Client: My target is a DUF1905 domain-containing protein from Cytophagales: MITFTSTLQKFQKKGEKSGWTYIEISAANANKLKPGTKVSFRVRGTLDGHKIEKTSILPMGEGQFILPFNASMRKGTGKTVGEKVKVSLELDERKLQLSADLIACLEDEPAALKFFKSLPPSHQQYFSKWIDGAKTIETKTKRITVTVMACAKQMGYGEMMRAYRDGVIQ

My starting nanobody, numbered sequentially along the chain, is: QVQLQESGGGLVQAGGSLRLSCAVSGITVSDAFMYWYRQAPGKQRELVAIITPDGRINYADSAKGRFTISRDNTKNTVYLQMDNLKPEDTAVYYCNAFFDYFEYWGQGTQVTVSS

Predicted structure:
Amino acid sequence: MITFTSTLQKFQKKGEKSGWTYIEISAANANKLKPGTKVSFRVRGTLDGHKIEKTSILPMGEGQFILPFNASMRKGTGKTVGEKVKVSLELDERKLQLSADLIACLEDEPAALKFFKSLPPSHQQYFSKWIDGAKTIETKTKRITVTVMACAKQMGYGEMMRAYRDGVIQ
Amino acid sequence: QVQLQESGGGLVQAGGSLRLSCAVSGITVSDAFMYWYRQAPGKQRELVAIITPDGRINYADSAKGRFTISRDNTKNTVYLQMDNLKPEDTAVYYCNAFFDYFEYWGQGTQVTVSS
């Protein structure tokens, strides 16, 4: 666990998406988190008490990293560019788990399972996270049903979400 | 779907040059953190070059002065110009994008530098 205070910074604005807010992670601190790595890796901890987990930090060269500061972190901390944030981080190598209920339902639909397993693991996680974000069993069941239907039609997560929004899939 | 497709690899003699291309679809390259990584047989994958959304560029020490990352926003393509190639530059080179909290990888392109 490393702890430090950082001032929120922003990359130069060229448009809405190019104006990323971020937290700098020094080479010394990145090395304490995961010695010798020069690729992105995941961390967990807190930003001013706001919990984060399985969150990627990105290499910037010369052993330095950044933690992109997203909308959830802005809402959870109430902080913006130029303000200070207390950062506590540790390495998070925990495996990303898939919804057991989704896997069980996919196993009953061979075409859907085949398509789902053909996706990169990160894309599989999009479906699983959406399903596990449901607050009621009724919503969770609906999300599983929609996911299995989408996978049977060889639809990725983004395509499924557009179809769901547009009423094309339940 | 976000897809990254590398091209431009091949066999080249030491001292020669290659230009790698990474054609990107599904995201805009100027909105993403774009990376080149490489992995030689039996070695860890390592950073080669970065271009950030706002155009900031950085290189690994092994690439400085010889390699140039660039992007063409009209073609939605990222390039790695590799000059004065050495046998130790032999590796599979990977294009990588980080956008909206997802990391995307290309399939890689082989670069082989003979002495």

Where does it sit?

Consultant: Its CDR1 and CDR2 cover a largely hydrophobic patch on the target's strands, including F11, W20, L58, P59, M60 and I66. CDR3 extends toward target S40, P68, N70 and the helix bearing Y126. Every structure and outcome here is computed, not measured. Each round is compared with the parent sequence, the best design so far.

Client: Which direction does binding move with Y35F, D54S and Y101F together?

Consultant: Nowhere; it is predicted to stay flat. In CDR1, F35 loses the hydrogen bond to the target's P59 backbone but lies against L58 and P59. In CDR2, S54 gives up a bond to target Q12, while F101 in CDR3 adds contact with target W20. Gains and losses may cancel, and the parent sequence stays.

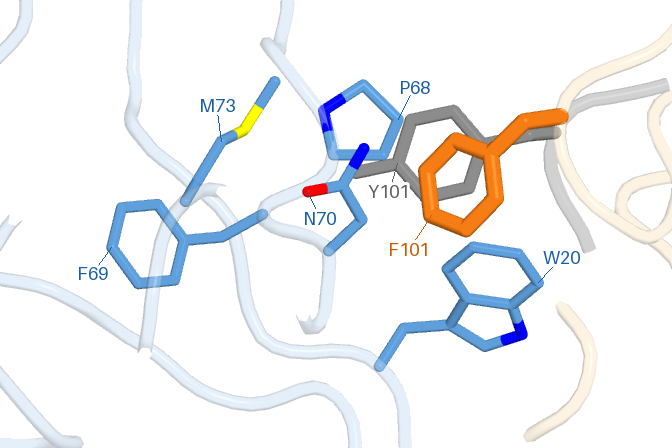
Y101F near target W20, P68, F69 and N70, with the old side chain gray, the new one orange and the target blue. These views use one predicted model apiece and draw its polar contacts as dashes; some don't hold up in repeat predictions, and the text doesn't count them.

Client: What does F102N do to complex formation?

Consultant: It is predicted to leave it essentially unaffected. This CDR3 ring rests on target Y126, whereas the small, polar asparagine only grazes target K129. Binder Y104 picks up Y126, which may compensate. The mutation is not kept.

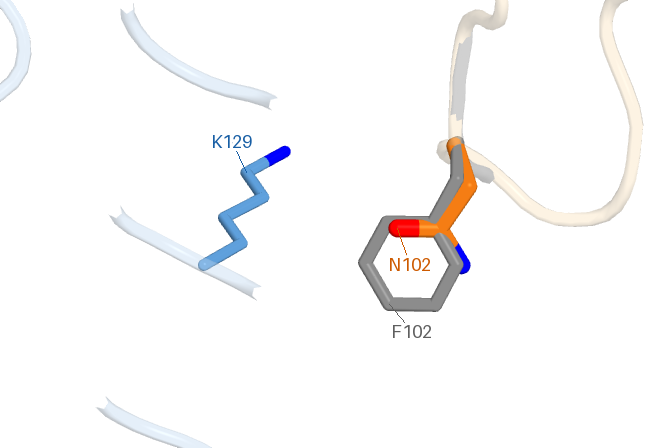
F102N near target K129, with the old binder laid onto the new pose.

Client: Is P53E beneficial, detrimental or neutral?

Consultant: Detrimental, by prediction, so it is dropped. Proline and glutamate both touch target W20 from CDR2, so the contacts don't explain it. A charge beside an aromatic patch, and next to the binder's own D54, may be costly.

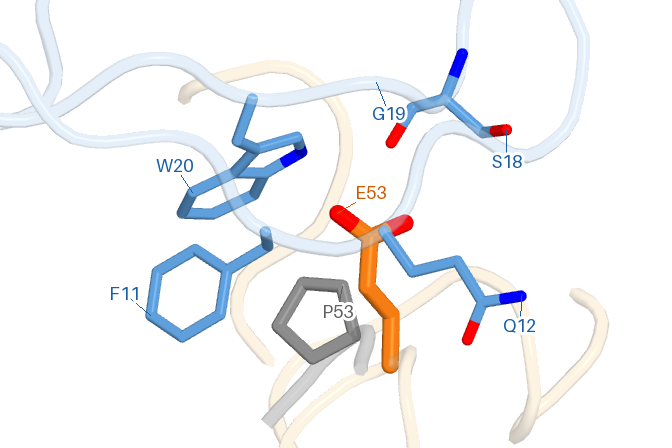
P53E beside target F11, Q12 and W20.

Client: Would I regret ordering F33V, D54Y and E103A together?

Consultant: Probably; predicted binding gets worse, and the variant cannot be placed reliably. In the parent sequence, F33 in CDR1 nestles among target F11, W20, L58 and I66, while D54 and E103 hydrogen-bond to target Q12 and S40. Valine may underfill that patch and alanine has no polar side chain, but no single mutation can be blamed.

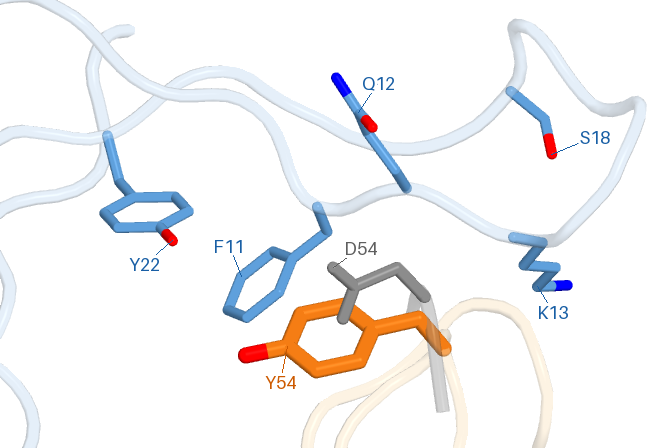
D54Y near target F11, Q12 and K13.

Client: I only have budget for variants that improve binding. Does Y101F alone qualify?

Consultant: It doesn't; predicted binding is flat. Phenylalanine keeps the tyrosine's contacts with target P68 and N70 and adds W20 and F69. The hydroxyl looks dispensable, but removing it is not enough to replace the parent sequence.

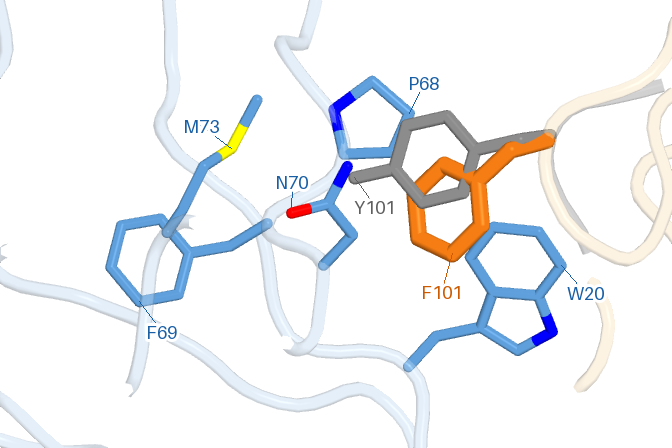
Y101F among target W20, P68, F69 and N70.

Client: Would the binder bind better or worse after S30T?

Consultant: Neither; it is expected to be similar. S30 in CDR1 has no lasting contact, while threonine hydrogen-bonds to target K13. Bonds at an exposed edge compete with water, which may be why they add little. S30 stays.

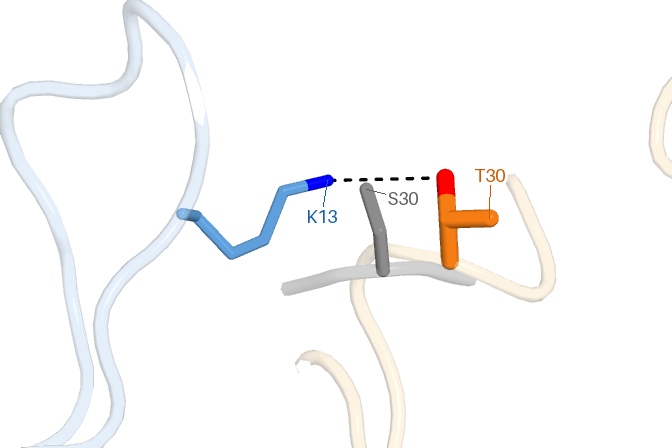
S30T beside target K13.

Client: Which way does binding move with F102I?

Consultant: The prediction stays about level. The ring's contact with target Y126 disappears, and isoleucine finds no steady partner. As with asparagine, this suggests that position 102 contributes little in this parent sequence, which remains in place.

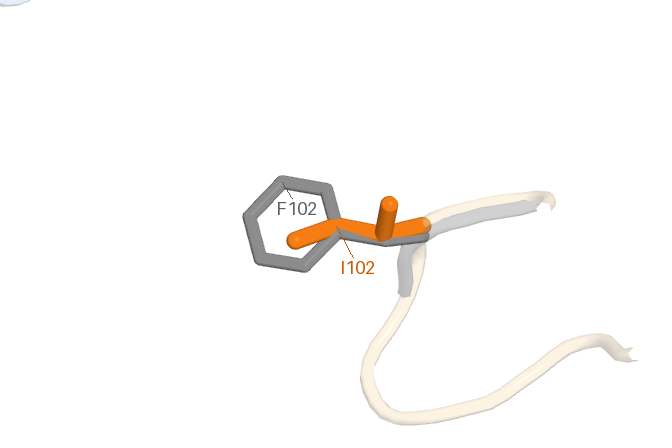
F102I, with the old binder laid onto the new pose and no target residue close enough to draw.

Client: How do D31S, F33L and I50Q together affect complex formation?

Consultant: They are predicted to leave it much the same. S31 trades contact with target K17 for a backbone hydrogen bond to W20. L33 still meets target F11, W20 and L58, though not I66. Q50 in CDR2 stays against target M60 and bonds to the P59 backbone. Leucine seems tolerable at 33 in this company, but nothing is carried forward.

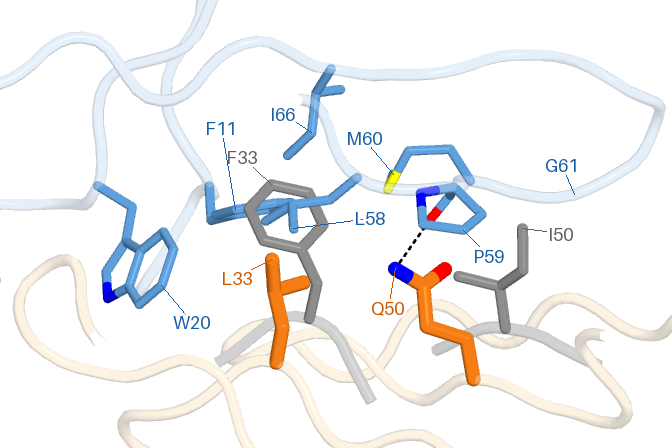
F33L and I50Q against target F11, W20, L58, P59 and M60.

Client: Which label fits Y101F, F102L and E103Q together: beneficial, detrimental or neutral?

Consultant: Beneficial, in the prediction, and this becomes the parent sequence. F101 adds target F69, and L102 touches target Y157 as well as Y126. Q103 keeps the hydrogen bond to target S40 and gains backbone bonds with H123 and Y126. Binder D100 also forms a salt bridge with target R165. CDR3 appears to settle against the helices. Y101F alone is neutral, so the other mutations probably matter, but their shares cannot be separated.

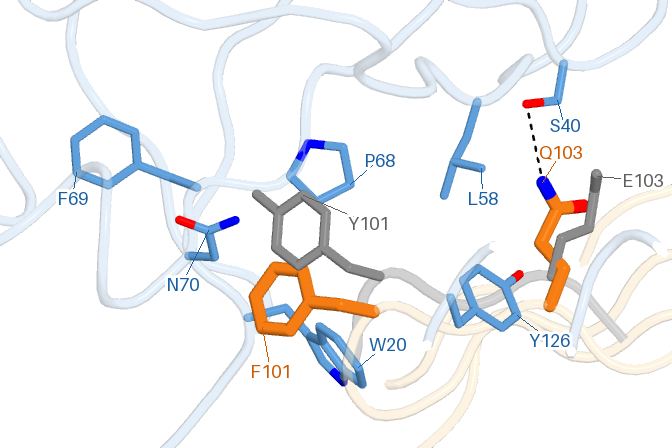
Y101F and E103Q with target W20, S40, L58, P68, F69 and Y126.

Client: Is D100A something I'd regret ordering?

Consultant: Probably; computed binding weakens, so D100 stays. Alanine cannot form the salt bridge to target R165 and only brushes W20. Binder Q103 and Y104 also lose target H123, suggesting that the charge pair steadies this stretch of CDR3.

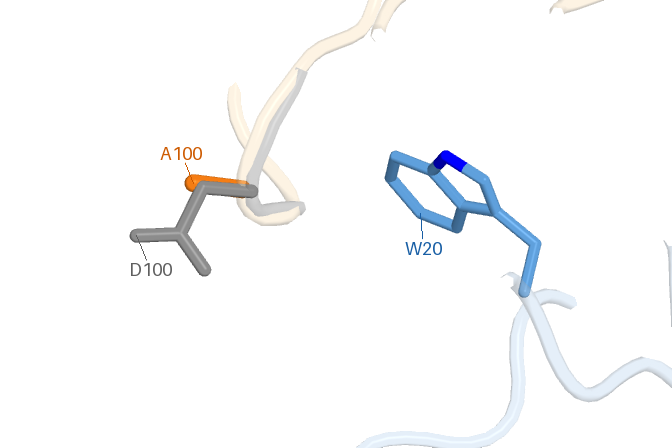
D100A near target W20, with the old binder laid onto the new pose.

Client: Does F99L earn a place in my budget?

Consultant: It doesn't; predicted binding goes down. F99 in CDR3 only skims target W20 and R162. Leucine sits more firmly on W20, yet the neighbouring D100 loses its bridge to target R165. The ring may help shape the loop, and it stays.

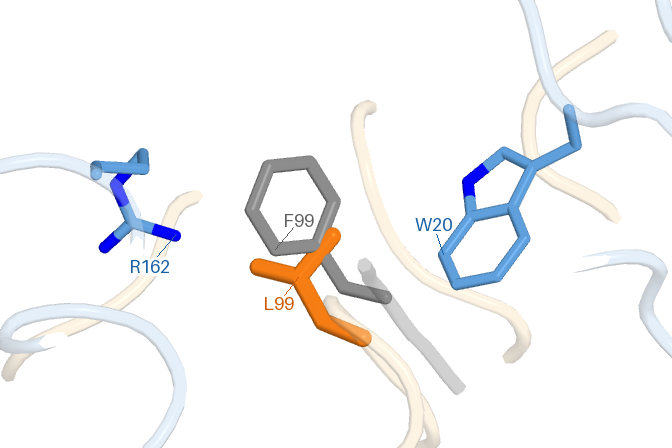
F99L near target W20 and R162.

Client: Is binding better or worse after P53T?

Consultant: Much better, as modelled, and T53 joins the parent sequence. Proline here makes only glancing contact with target K13 and W20, and threonine is similarly loose against F11 and K13. Binder Q103 gains target L58, while D54 loses its packing against F11. Those shifts don't explain so large a gain. Perhaps replacing proline lets CDR2 relax, though the glutamate result suggests the replacement matters too.

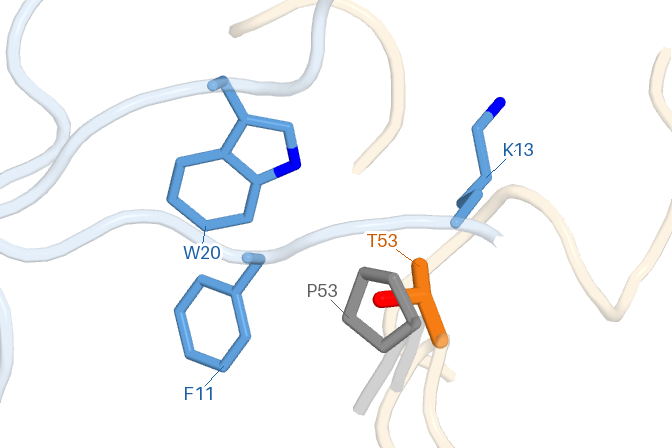
P53T near target F11, K13 and W20.

Client: Which direction does binding take with F33Y, D54Y and F101L together?

Consultant: Sharply downward in the prediction, with no trustworthy pose, so all are dropped. Tyrosine at 33 could force a hydroxyl among target F11, W20, M60 and I66. Y54 adds bulk where aspartate hardly reaches target F11 and Q12, and L101 removes the ring lying on target P68, F69 and N70. Both variants with D54Y fare poorly, but both also alter F33, leaving the cause open.

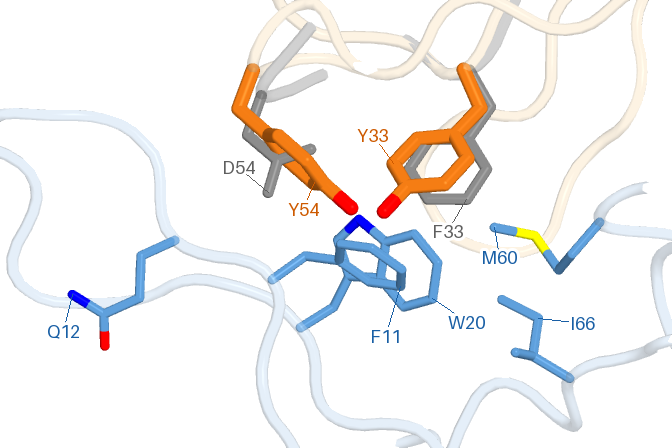
F33Y and D54Y near target F11, Q12, W20, M60 and I66, with the variant laid onto the earlier design's pose.

Client: What happens to complex formation with Y35R?

Consultant: It is predicted to be strongly disfavoured, and no convincing pose emerges. Y35 rests on target P59 and hydrogen-bonds to its backbone. Phenylalanine is tolerated in the first round's combination, so losing the ring or burying a charge seems likelier to be the problem than losing the hydroxyl. Y35 stays.

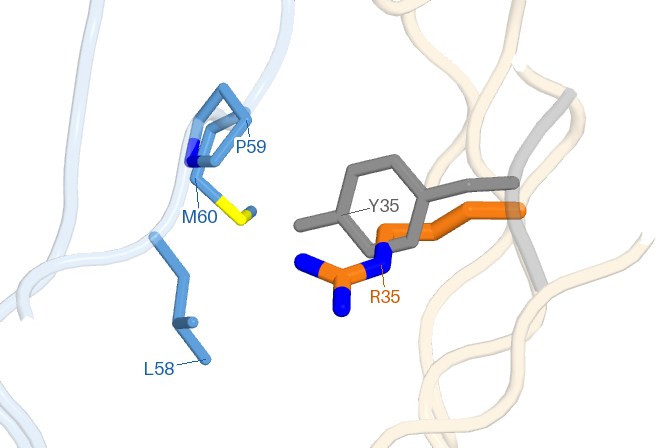
Y35R beside target L58, P59 and M60.

Client: Would you label D100S beneficial, detrimental or neutral?

Consultant: Strongly detrimental, by prediction. In the current parent sequence, D100 pairs with target R162, which serine scarcely reaches. Together with the alanine result, this suggests that the arginines need a negative charge opposite them and that polarity alone falls short. D100 is retained.

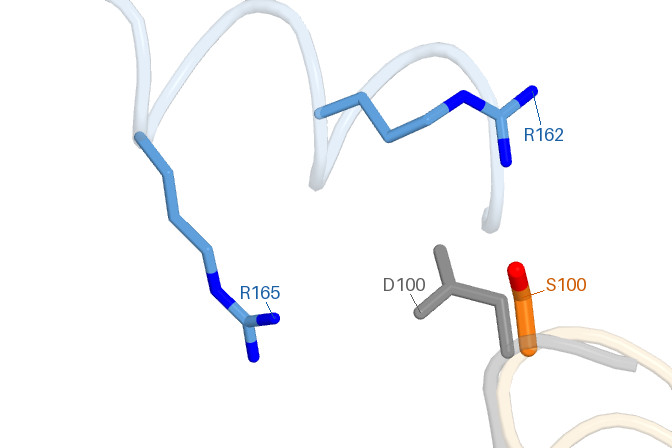
D100S facing target R162 and R165.

Client: Would I regret ordering L102I?

Consultant: No, it improves predicted binding and enters the parent sequence. Both side chains lie against target Y126 and Y157, so the contacts don't reveal why; isoleucine's branching may fit more snugly. The same residue is neutral in the starting design, where it has no steady partner, so its value seems to depend on the other mutations.

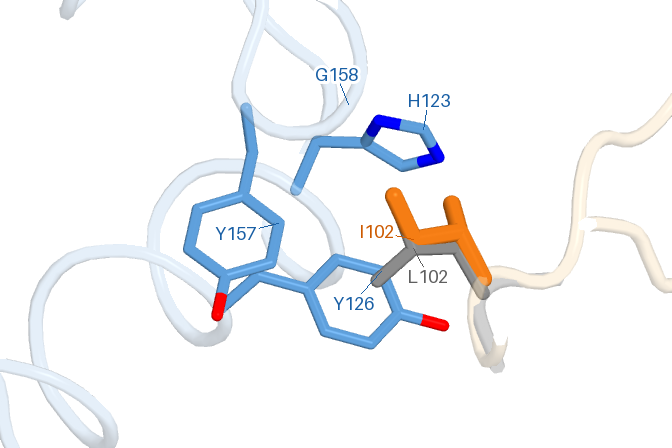
L102I beside target H123, Y126 and Y157.

Client: Does D54R qualify for my budget?

Consultant: It doesn't; predicted binding falls steeply, and D54 stays. Unlike the loosely placed aspartate, arginine lies against target Q12 and hydrogen-bonds to its backbone. However, binder T52 and R56 both lose target F11. A long, positive side chain near binder R56 and target K13 may push CDR2 out of position.

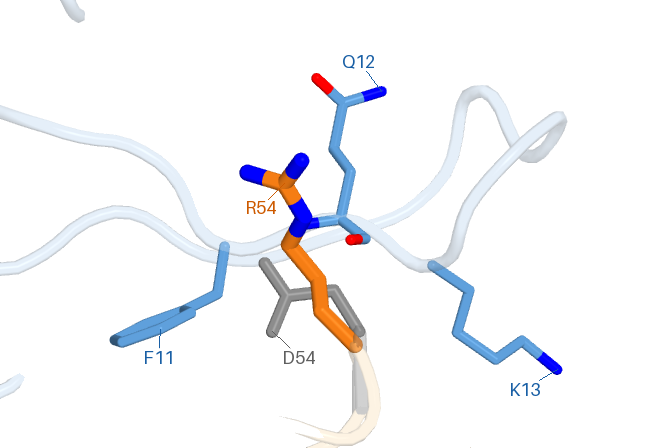
D54R near target F11, Q12 and K13.

Client: Which design comes out best overall?

Consultant: The one carrying P53T, Y101F, F102I and E103Q. It is predicted to bind far better than the start, with a confidently modelled interface. Its sequence is: QVQLQESGGGLVQAGGSLRLSCAVSGITVSDAFMYWYRQAPGKQRELVAIITTDGRINYADSAKGRFTISRDNTKNTVYLQMDNLKPEDTAVYYCNAFFDFIQYWGQGTQVTVSS

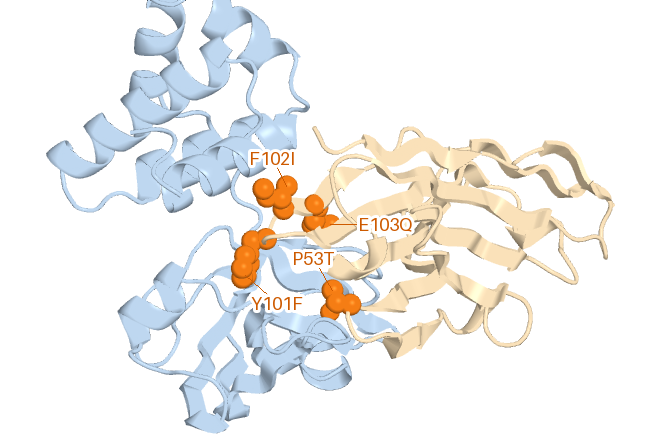
The whole final complex, with the target pale blue, the binder pale orange and side chains that differ from the start as orange spheres.

Client: So what does this target want from a binder?

Consultant: The predictions favour hydrophobic cover for its strands. Binder F33 meets target F11, W20, M60 and I66, Y35 rests on P59, and binder F98 and F101 lie against target W20 and P68. Leucine at 33 and phenylalanine at 35 are tolerated, though seen only in combinations.

Toward the helices, they favour aspartate at 100 facing target R162 and R165, with phenylalanine at 99 apparently supporting it. Isoleucine suits 102, against target Y126 and Y157. Glutamine at 103 hydrogen-bonds to target S40, H123 and Y126, although its benefit is never isolated. In CDR2, they favour threonine at 53 and a small residue at 54.

They disfavour arginine at 35 or 54, glutamate at 53, leucine at 99 and removing the charge at 100. An added contact is no guarantee of better predicted binding, especially when neighbouring residues lose theirs.